The target is a SpoIIAA-like protein from Maricaulis.

Target sequence: MTVRVDLIDGGSVIEIRASGQATRREAGWATERARELSQDQAVRAILADCRDAERQNSAKLSAEIIENFVYALERPLPTAYIIPQVWDNTYQASVRNEINELPEQARFFTDRDEALSWLAVAQTA

Starting minibinder: SSNLSPKQIVKAQDAFVERNRAPIDPKLARSFYYRINAIAWQYYPDNADEDDDDNDILNDEDKAELRRRLNDAFDEFLRKQEAIKAAQ

Folding the sequences together gives this model.
């Protein structure tokens, strides 16, 4: 798996780009990197672009990674996950069902523009 | 120098809270728990050997780096808890 963590939109959005099969190793690194960047108050949102990621055999790993990421941050930042369109609604529901408590500031999309539009609104809340 | 398993890290956090008896901000404590887990994932990603001590798969350099990162995270947690207290 390849994971990149960058700042976009003039430094206000953390962009995580993931490709290949998710691993806990790379997820842990990305979580710590995002947490470091999120300490800057100019950061208002997170975009996790997973369109090039491989679907897991089980939703449990995906749910574990998402739950850990969301709660490791001290600031509850709106987080948009862009997932591959081939991941059907059943897989998405399975991921949500494996998460003990997904905060309302995390949401799934299949379209980047839709995700960014939602983040723009969520940042102002 | 190599006895820092994820379970031992959580135990140290619990002991710190009990020993100080000061109210710990619950959101800060939760984020610290998951942060420690994210750090541990980078060294023990799938706990590749379920039967052995976690330290058997780490060389000395990785153990020292893990210890440094866990200590840094703990120091940061302490500073933030003190800042929350000071703001009250």
């Amino acid at each position: 798996m390849t994971v990149r963590v960058d700042l976009i939109d003039g430094g206000s959005v953390i962009e995580i780009r993931a490709s290949g099969q998710a691993t806990r190793r790379e997820a842990g690194w990305a979580t710590e990197r995002a947490r470091e960047l999120s300490q800057d108050q100019a950061v208002r949102a997170i975009l996790a672009d997973c369109r090039d990621a491989e679907r897991q055999n089980s939703a449990k790993l995906s749910a574990e990674i998402i739950e850990n990421f969301v709660y490791a941050l001290e600031r509850p930042l709106p987080t948009a996950y862009i997932i591959p369109q081939v991941w059907d609604n059943t897989y998405q529901a399975s991921v949500r069902n494996e998460i003990n408590e997904l905060p309302e500031q995390a949401r799934f999309f299949t379209d980047r523009d839709e995700a960014l539009s939602w983040l723009a609104v969520a940042q102002t809340a | 120098s190599s006895n820092l398993s994820p379970k031992q890290i959580v135990k140290a956090q619990d002991a710190f809270v009990e020993r100080n008896r000061a109210p710990i901000d619950p959101k800060l404590a939760r984020s610290f728990y998951y942060r420690i887990n994210a750090i541990a994932w980078q060294y023990y990603p799938d706990n590749a050997d379920e039967d052995d001590d976690d330290n058997d798969i780490l060389n000395d350099e990785d153990k020292a780096e893990l210890r440094r990162r866990l200590n840094d995270a703990f120091d940061e947690f302490l500073r933030k808890q003190e800042a929350i207290k000071a703001a009250q």

All structures and outcomes here came from computation, and none was measured in an experiment.

The first trial was R35K. The short version: likely much worse binding. The binder's Arg35, on helix 2, had formed a salt bridge with target Glu32 and rested against the target's own Arg35, despite their matching charges. With lysine, no reliable complex was predicted. Since the positive charge was kept, arginine's reach or its flat guanidinium group probably mattered. The starting sequence remained the working design.

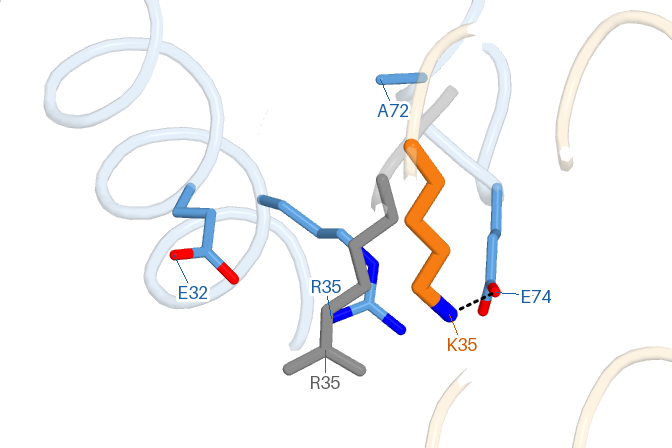
R35K beside target Glu32 and Arg35, with the old side chain in gray, the new one in orange and target residues in blue. Each close-up shows one of several predicted models, with close polar atoms joined by dashes; the discussion ignores those that don't recur across predictions.

Trial 2 combined Y34F and K80M. Against the working design, this variant roughly tied on predicted affinity and was not kept. Like the tyrosine, binder Phe34 touched target Asn68, Tyr71 and Ala72 and made a backbone hydrogen bond to Asn68. On helix 3, binder Met80 still lay against target Glu74 but lacked lysine's salt bridge. Neither the hydroxyl nor that bridge looked essential, though opposing effects could have cancelled.

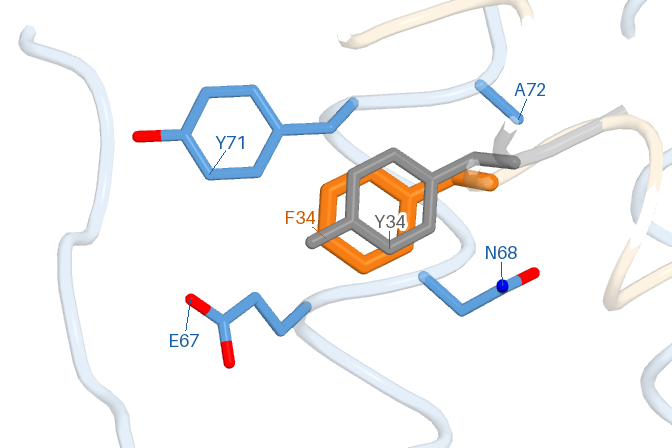
Y34F among target Glu67, Asn68, Tyr71 and Ala72.

With Q42Y in trial 3, engagement with the target likely faded. Binder Gln42 had lain across target Gly28 and Trp29, hydrogen bonding to the Gly28 backbone. Tyrosine kept a backbone hydrogen bond to target Arg25 and leaned on that residue, but gave up the other contacts. Glycine leaves the main chain exposed, and a slim amide probably suited that spot better than a ring.

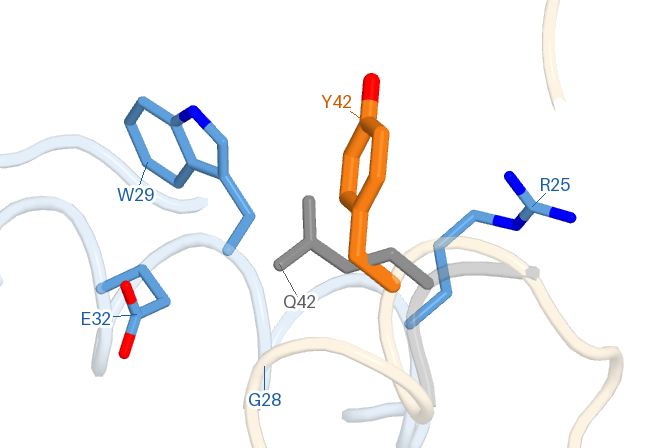
Q42Y with target Arg25, Gly28 and Trp29.

Trial 4 paired Y34D with R35H, and the modelled grip loosened. Binder Asp34 touched only target Tyr71, losing Asn68 and Ala72. Binder His35 hydrogen bonded to target Glu32 and Arg35, but the salt bridge was gone. Contacts shifted elsewhere too: binder Tyr43 and Asp62 picked up target Arg25, while binder Arg30 and Ile39 came off target Tyr71 and Glu32, respectively. The loss could not be assigned to either swap alone.

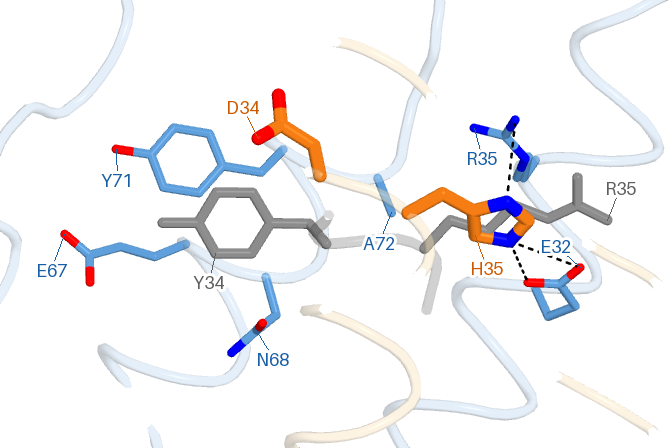
Y34D and R35H with target Glu32, Arg35, Asn68 and Tyr71.

The short version for trial 5, N37E: likely better binding. Asn37, on binder helix 2, had only grazed target Asn68, whereas glutamate hydrogen bonded to it. The longer side chain plausibly brought an acceptor within reach of the target's amide. Binder Trp41 lost contact with target Glu64, apparently an affordable cost. N37E became part of the working design.

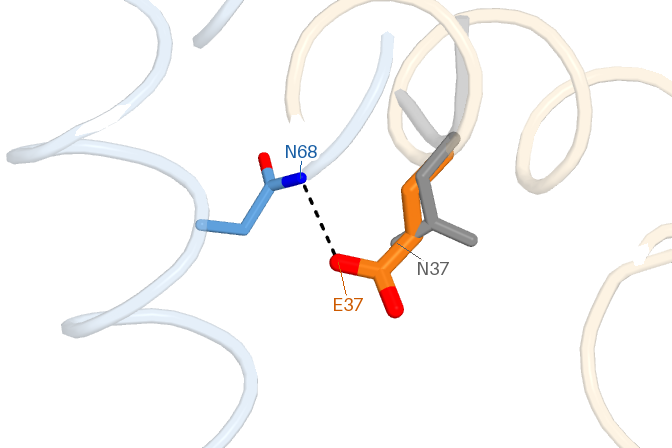
N37E next to target Asn68.

Trial 6 brought in Y34V and P45D. Against the working design, the pair lost heavily on predicted affinity, with no dependable bound structure. Binder Tyr34 had contacted target Glu67, Asn68, Tyr71 and Ala72, and Pro45, in a binder loop, had rested on target Arg25. Valine is a mediocre helix former and replacing proline frees the backbone, so either swap could have contributed.

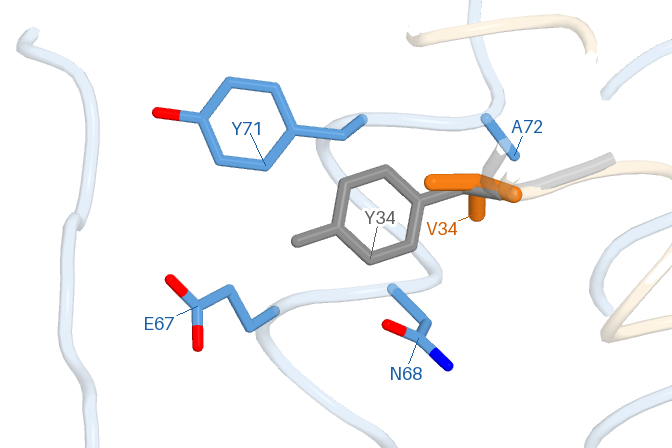
Y34V with target Glu67, Asn68, Tyr71 and Ala72.

In trial 7, the R30M variant's engagement likely remained steady. Methionine lay against target Tyr71 just as the helix 2 arginine had, and binder Trp41 regained target Glu64. That suggested the contact with the tyrosine ring did not depend on a positive charge. The working design kept Arg30.

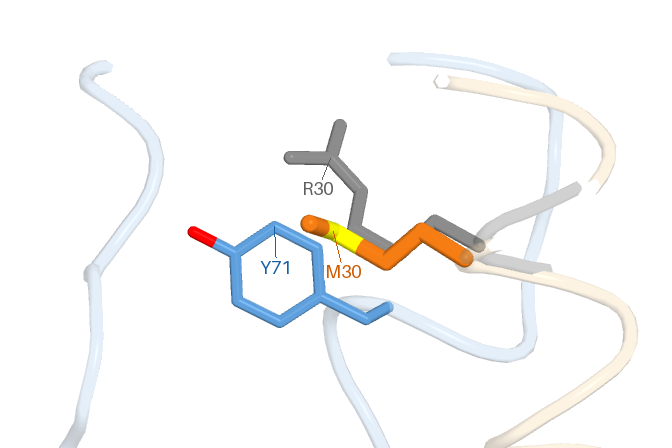
R30M beside target Tyr71.

Trial 8 was W41Y, and the predicted grip loosened sharply. Trp41, on binder helix 2, had spanned two stretches of target helix, touching Arg24, Ala27 and Gly28 on one and Ile65 and Asn68 on the other. Tyrosine added hydrogen bonds to target Glu64 and Asn68 but no longer reached Ala27 or Ile65. Binder Tyr34 and Glu37 also lost their hydrogen bonds to target Asn68, and Glu37 ended up near the target's negatively charged Glu64. New polar contacts seemed a poor trade for the indole's broad nonpolar surface.

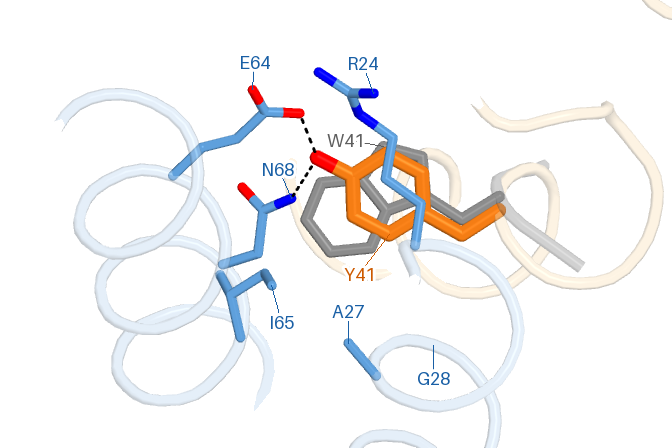
W41Y among target Arg24, Ala27, Gly28, Glu64, Ile65 and Asn68.

Trial 9 combined E37K and Q42E. In short, binding was likely far worse. Binder Lys37 touched target Asn68 without hydrogen bonding to it. Binder Glu42 still covered target Gly28 and Trp29 but lost the bond to the Gly28 backbone, as expected if glutamine had been donating it to the carbonyl. Both losses were plausible causes, and a new contact between binder Asp46 and target Arg24 did not make up for them.

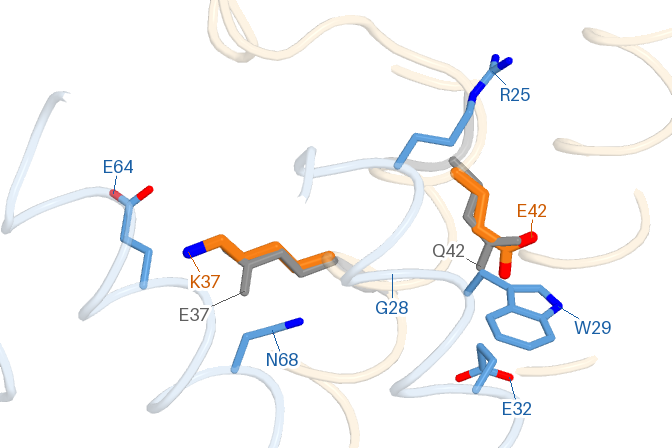
E37K and Q42E with target Gly28, Trp29, Glu64 and Asn68.

Trial 10, A38S plus E76W, lost to the working design on computed affinity. Binder Ser38 kept alanine's place against target Gly28 and Thr31 and added a hydrogen bond to Glu32. On helix 3, binder Trp76 touched and hydrogen bonded to target Glu74, whose salt bridge passed from binder Lys80 to binder Arg35. Much of that looked favorable, so the contacts did not readily explain the result.

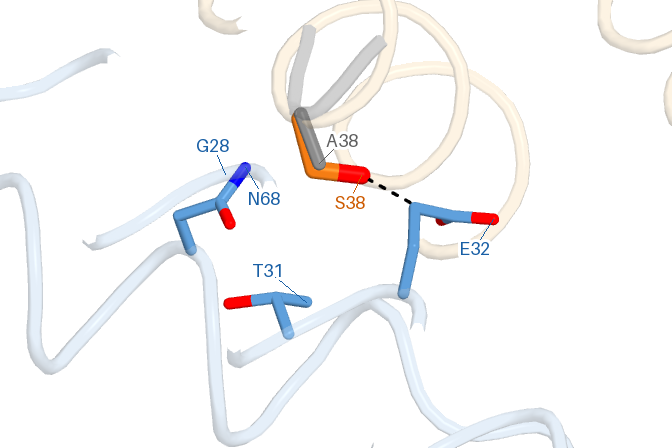
A38S with target Gly28, Thr31 and Glu32.

With E37Y in trial 11, engagement likely weakened. The tyrosine hardly met target Asn68, so glutamate's hydrogen bond disappeared, and binder Ala38 lost contact with target Gly28. Together with the earlier asparagine and lysine, this suggested that the bond to Asn68 counted for more than size at binder position 37.

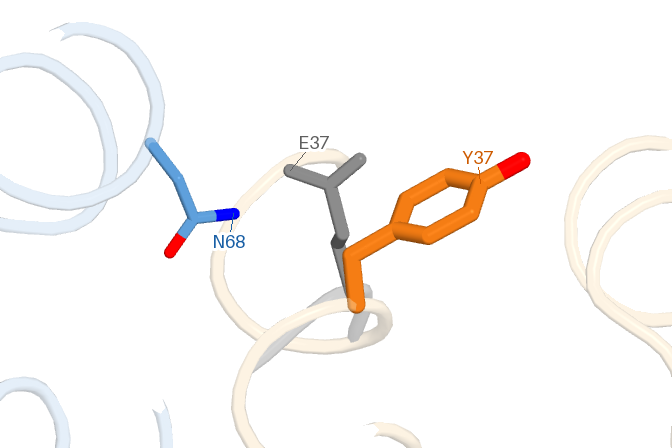
E37Y next to target Asn68.

Trial 12 was W41Q, and the modelled grip slackened drastically. The binder could no longer be placed on the target with any certainty. Glutamine can donate a hydrogen bond, as tryptophan can, but was presumably too small and polar to cover the surface between target Ala27 and Ile65.

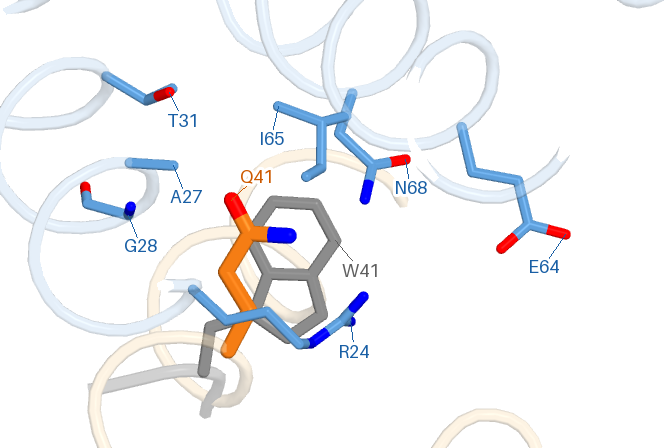
W41Q with target Arg24, Ala27, Gly28, Ile65 and Asn68.

The short version for trial 13, Y34N: likely no real change. Binder Asn34 lost target Glu67 but still touched Asn68, Tyr71 and Ala72, kept the backbone hydrogen bond to Asn68 and added a side-chain bond to it. An aromatic ring was apparently optional if those contacts survived. Tyr34 stayed in the working design.

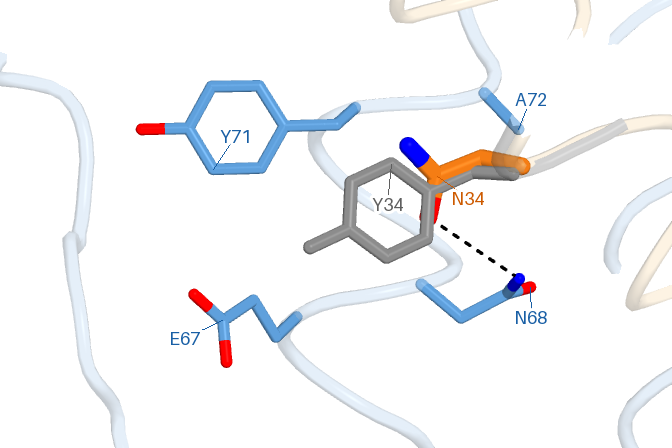
Y34N among target Glu67, Asn68, Tyr71 and Ala72.

Trial 14 joined W41R with A64E. The variant fell far behind the working design on predicted affinity and gave no trustworthy binding mode. Ala64, on binder helix 3, had made no consistent target contact, while an arginine at binder position 41 would put positive charge near target Arg24. The other Trp41 swaps made W41R the likelier cause, although it was not tested alone.

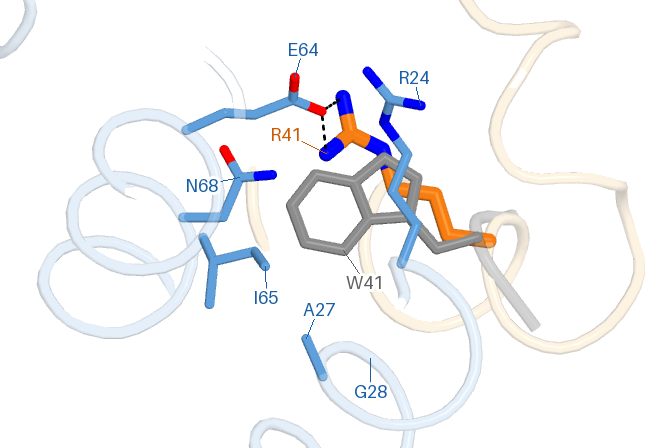
W41R with target Arg24, Ala27, Glu64 and Ile65.

In trial 15, with A38H and P45E, engagement likely fell away steeply, and no convincing complex emerged. Binder Ala38 had sat against target Gly28 and Thr31, where histidine may not have had room. However, as in trial 6, an acidic residue also replaced the proline that had touched target Arg25, so the cause stayed ambiguous.

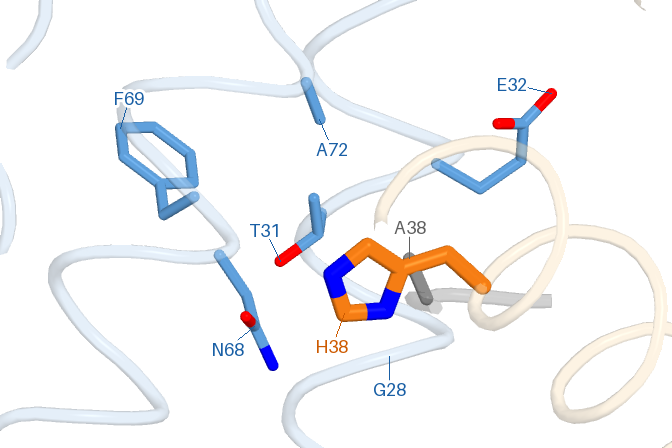
A38H with target Gly28, Thr31, Glu32 and Asn68.

Trial 16 was P23K, and the predicted grip tightened. Neither proline nor lysine at this site on binder helix 1 made lasting contact with the target. The gains appeared elsewhere: binder Tyr44 touched target Arg24 and made a backbone hydrogen bond to target Arg25, which also formed a salt bridge with binder Asp46. Removing a proline from a helix may have let the binder settle differently, but that was only an inference. P23K joined N37E in the working design.

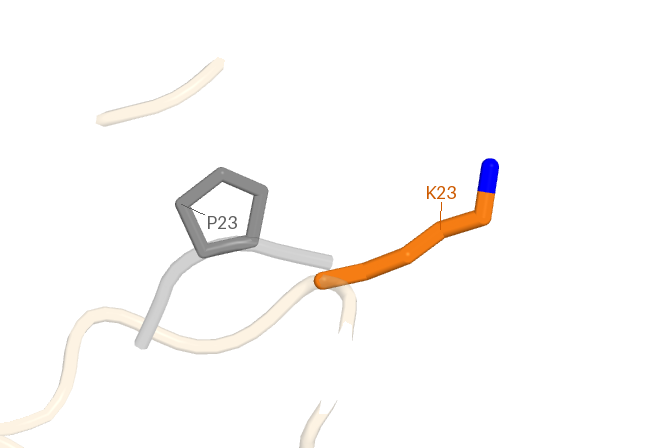
P23K, with the old binder overlaid on the new pose and no target residue near enough to draw.

Trial 17 combined D25N and S31A. The short version: likely better binding. Position 25, in a binder loop, had no regular target contact before or after. On helix 2, binder Ser31 had touched target Ala72, while Ala31 touched Glu74. Alanine's greater preference for helices may have helped, but the contacts explained little and the swaps were not separated. Both were carried forward.

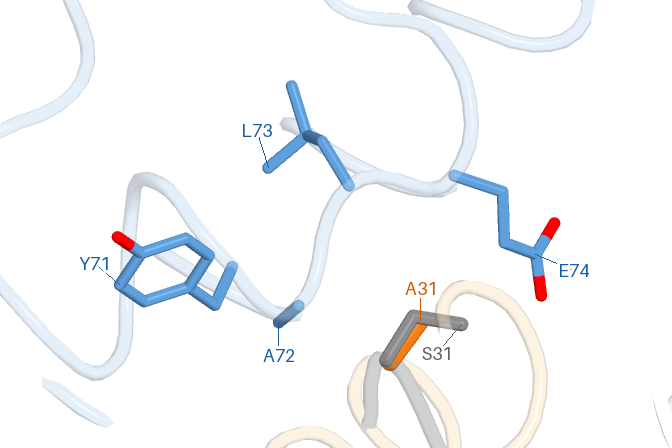
S31A with target Tyr71, Ala72, Leu73 and Glu74.

The best design overall carried P23K, D25N, S31A and N37E. Its interface was modelled with confidence, and it was predicted to bind far better than the start.

Final sequence: SSNLSPKQIVKAQDAFVERNRAKINPKLARAFYYRIEAIAWQYYPDNADEDDDDNDILNDEDKAELRRRLNDAFDEFLRKQEAIKAAQ

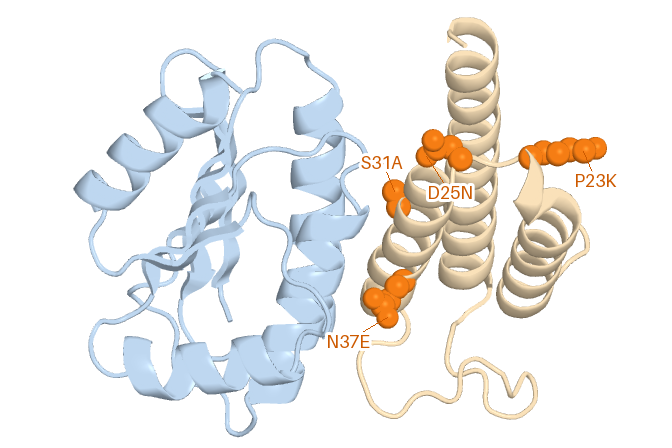
The whole final complex, with the target in pale blue, the binder in pale orange and side chains that differ from the start as orange spheres.

For this target, the predictions favored an interface carried by binder helix 2. That meant tryptophan at 41 to span target Ala27 and Ile65, arginine at 35 to pair with target Glu32, glutamine at 42 to bond to the target's Gly28 backbone, and glutamate at 37 to reach target Asn68. Keeping binder Ala38 and Pro45 also looked prudent, though that evidence came only from paired swaps. Binder position 30 accepted methionine, and 34 accepted phenylalanine or asparagine, which both preserved contact with target Asn68, Tyr71 and Ala72. Beyond that core, the predictions preferred lysine over proline at binder position 23, and Asn25 together with Ala31. They argued against replacing Trp41, treating lysine as a stand-in for Arg35, or giving up the hydrogen bonds at 37 and 42 for bulkier rings.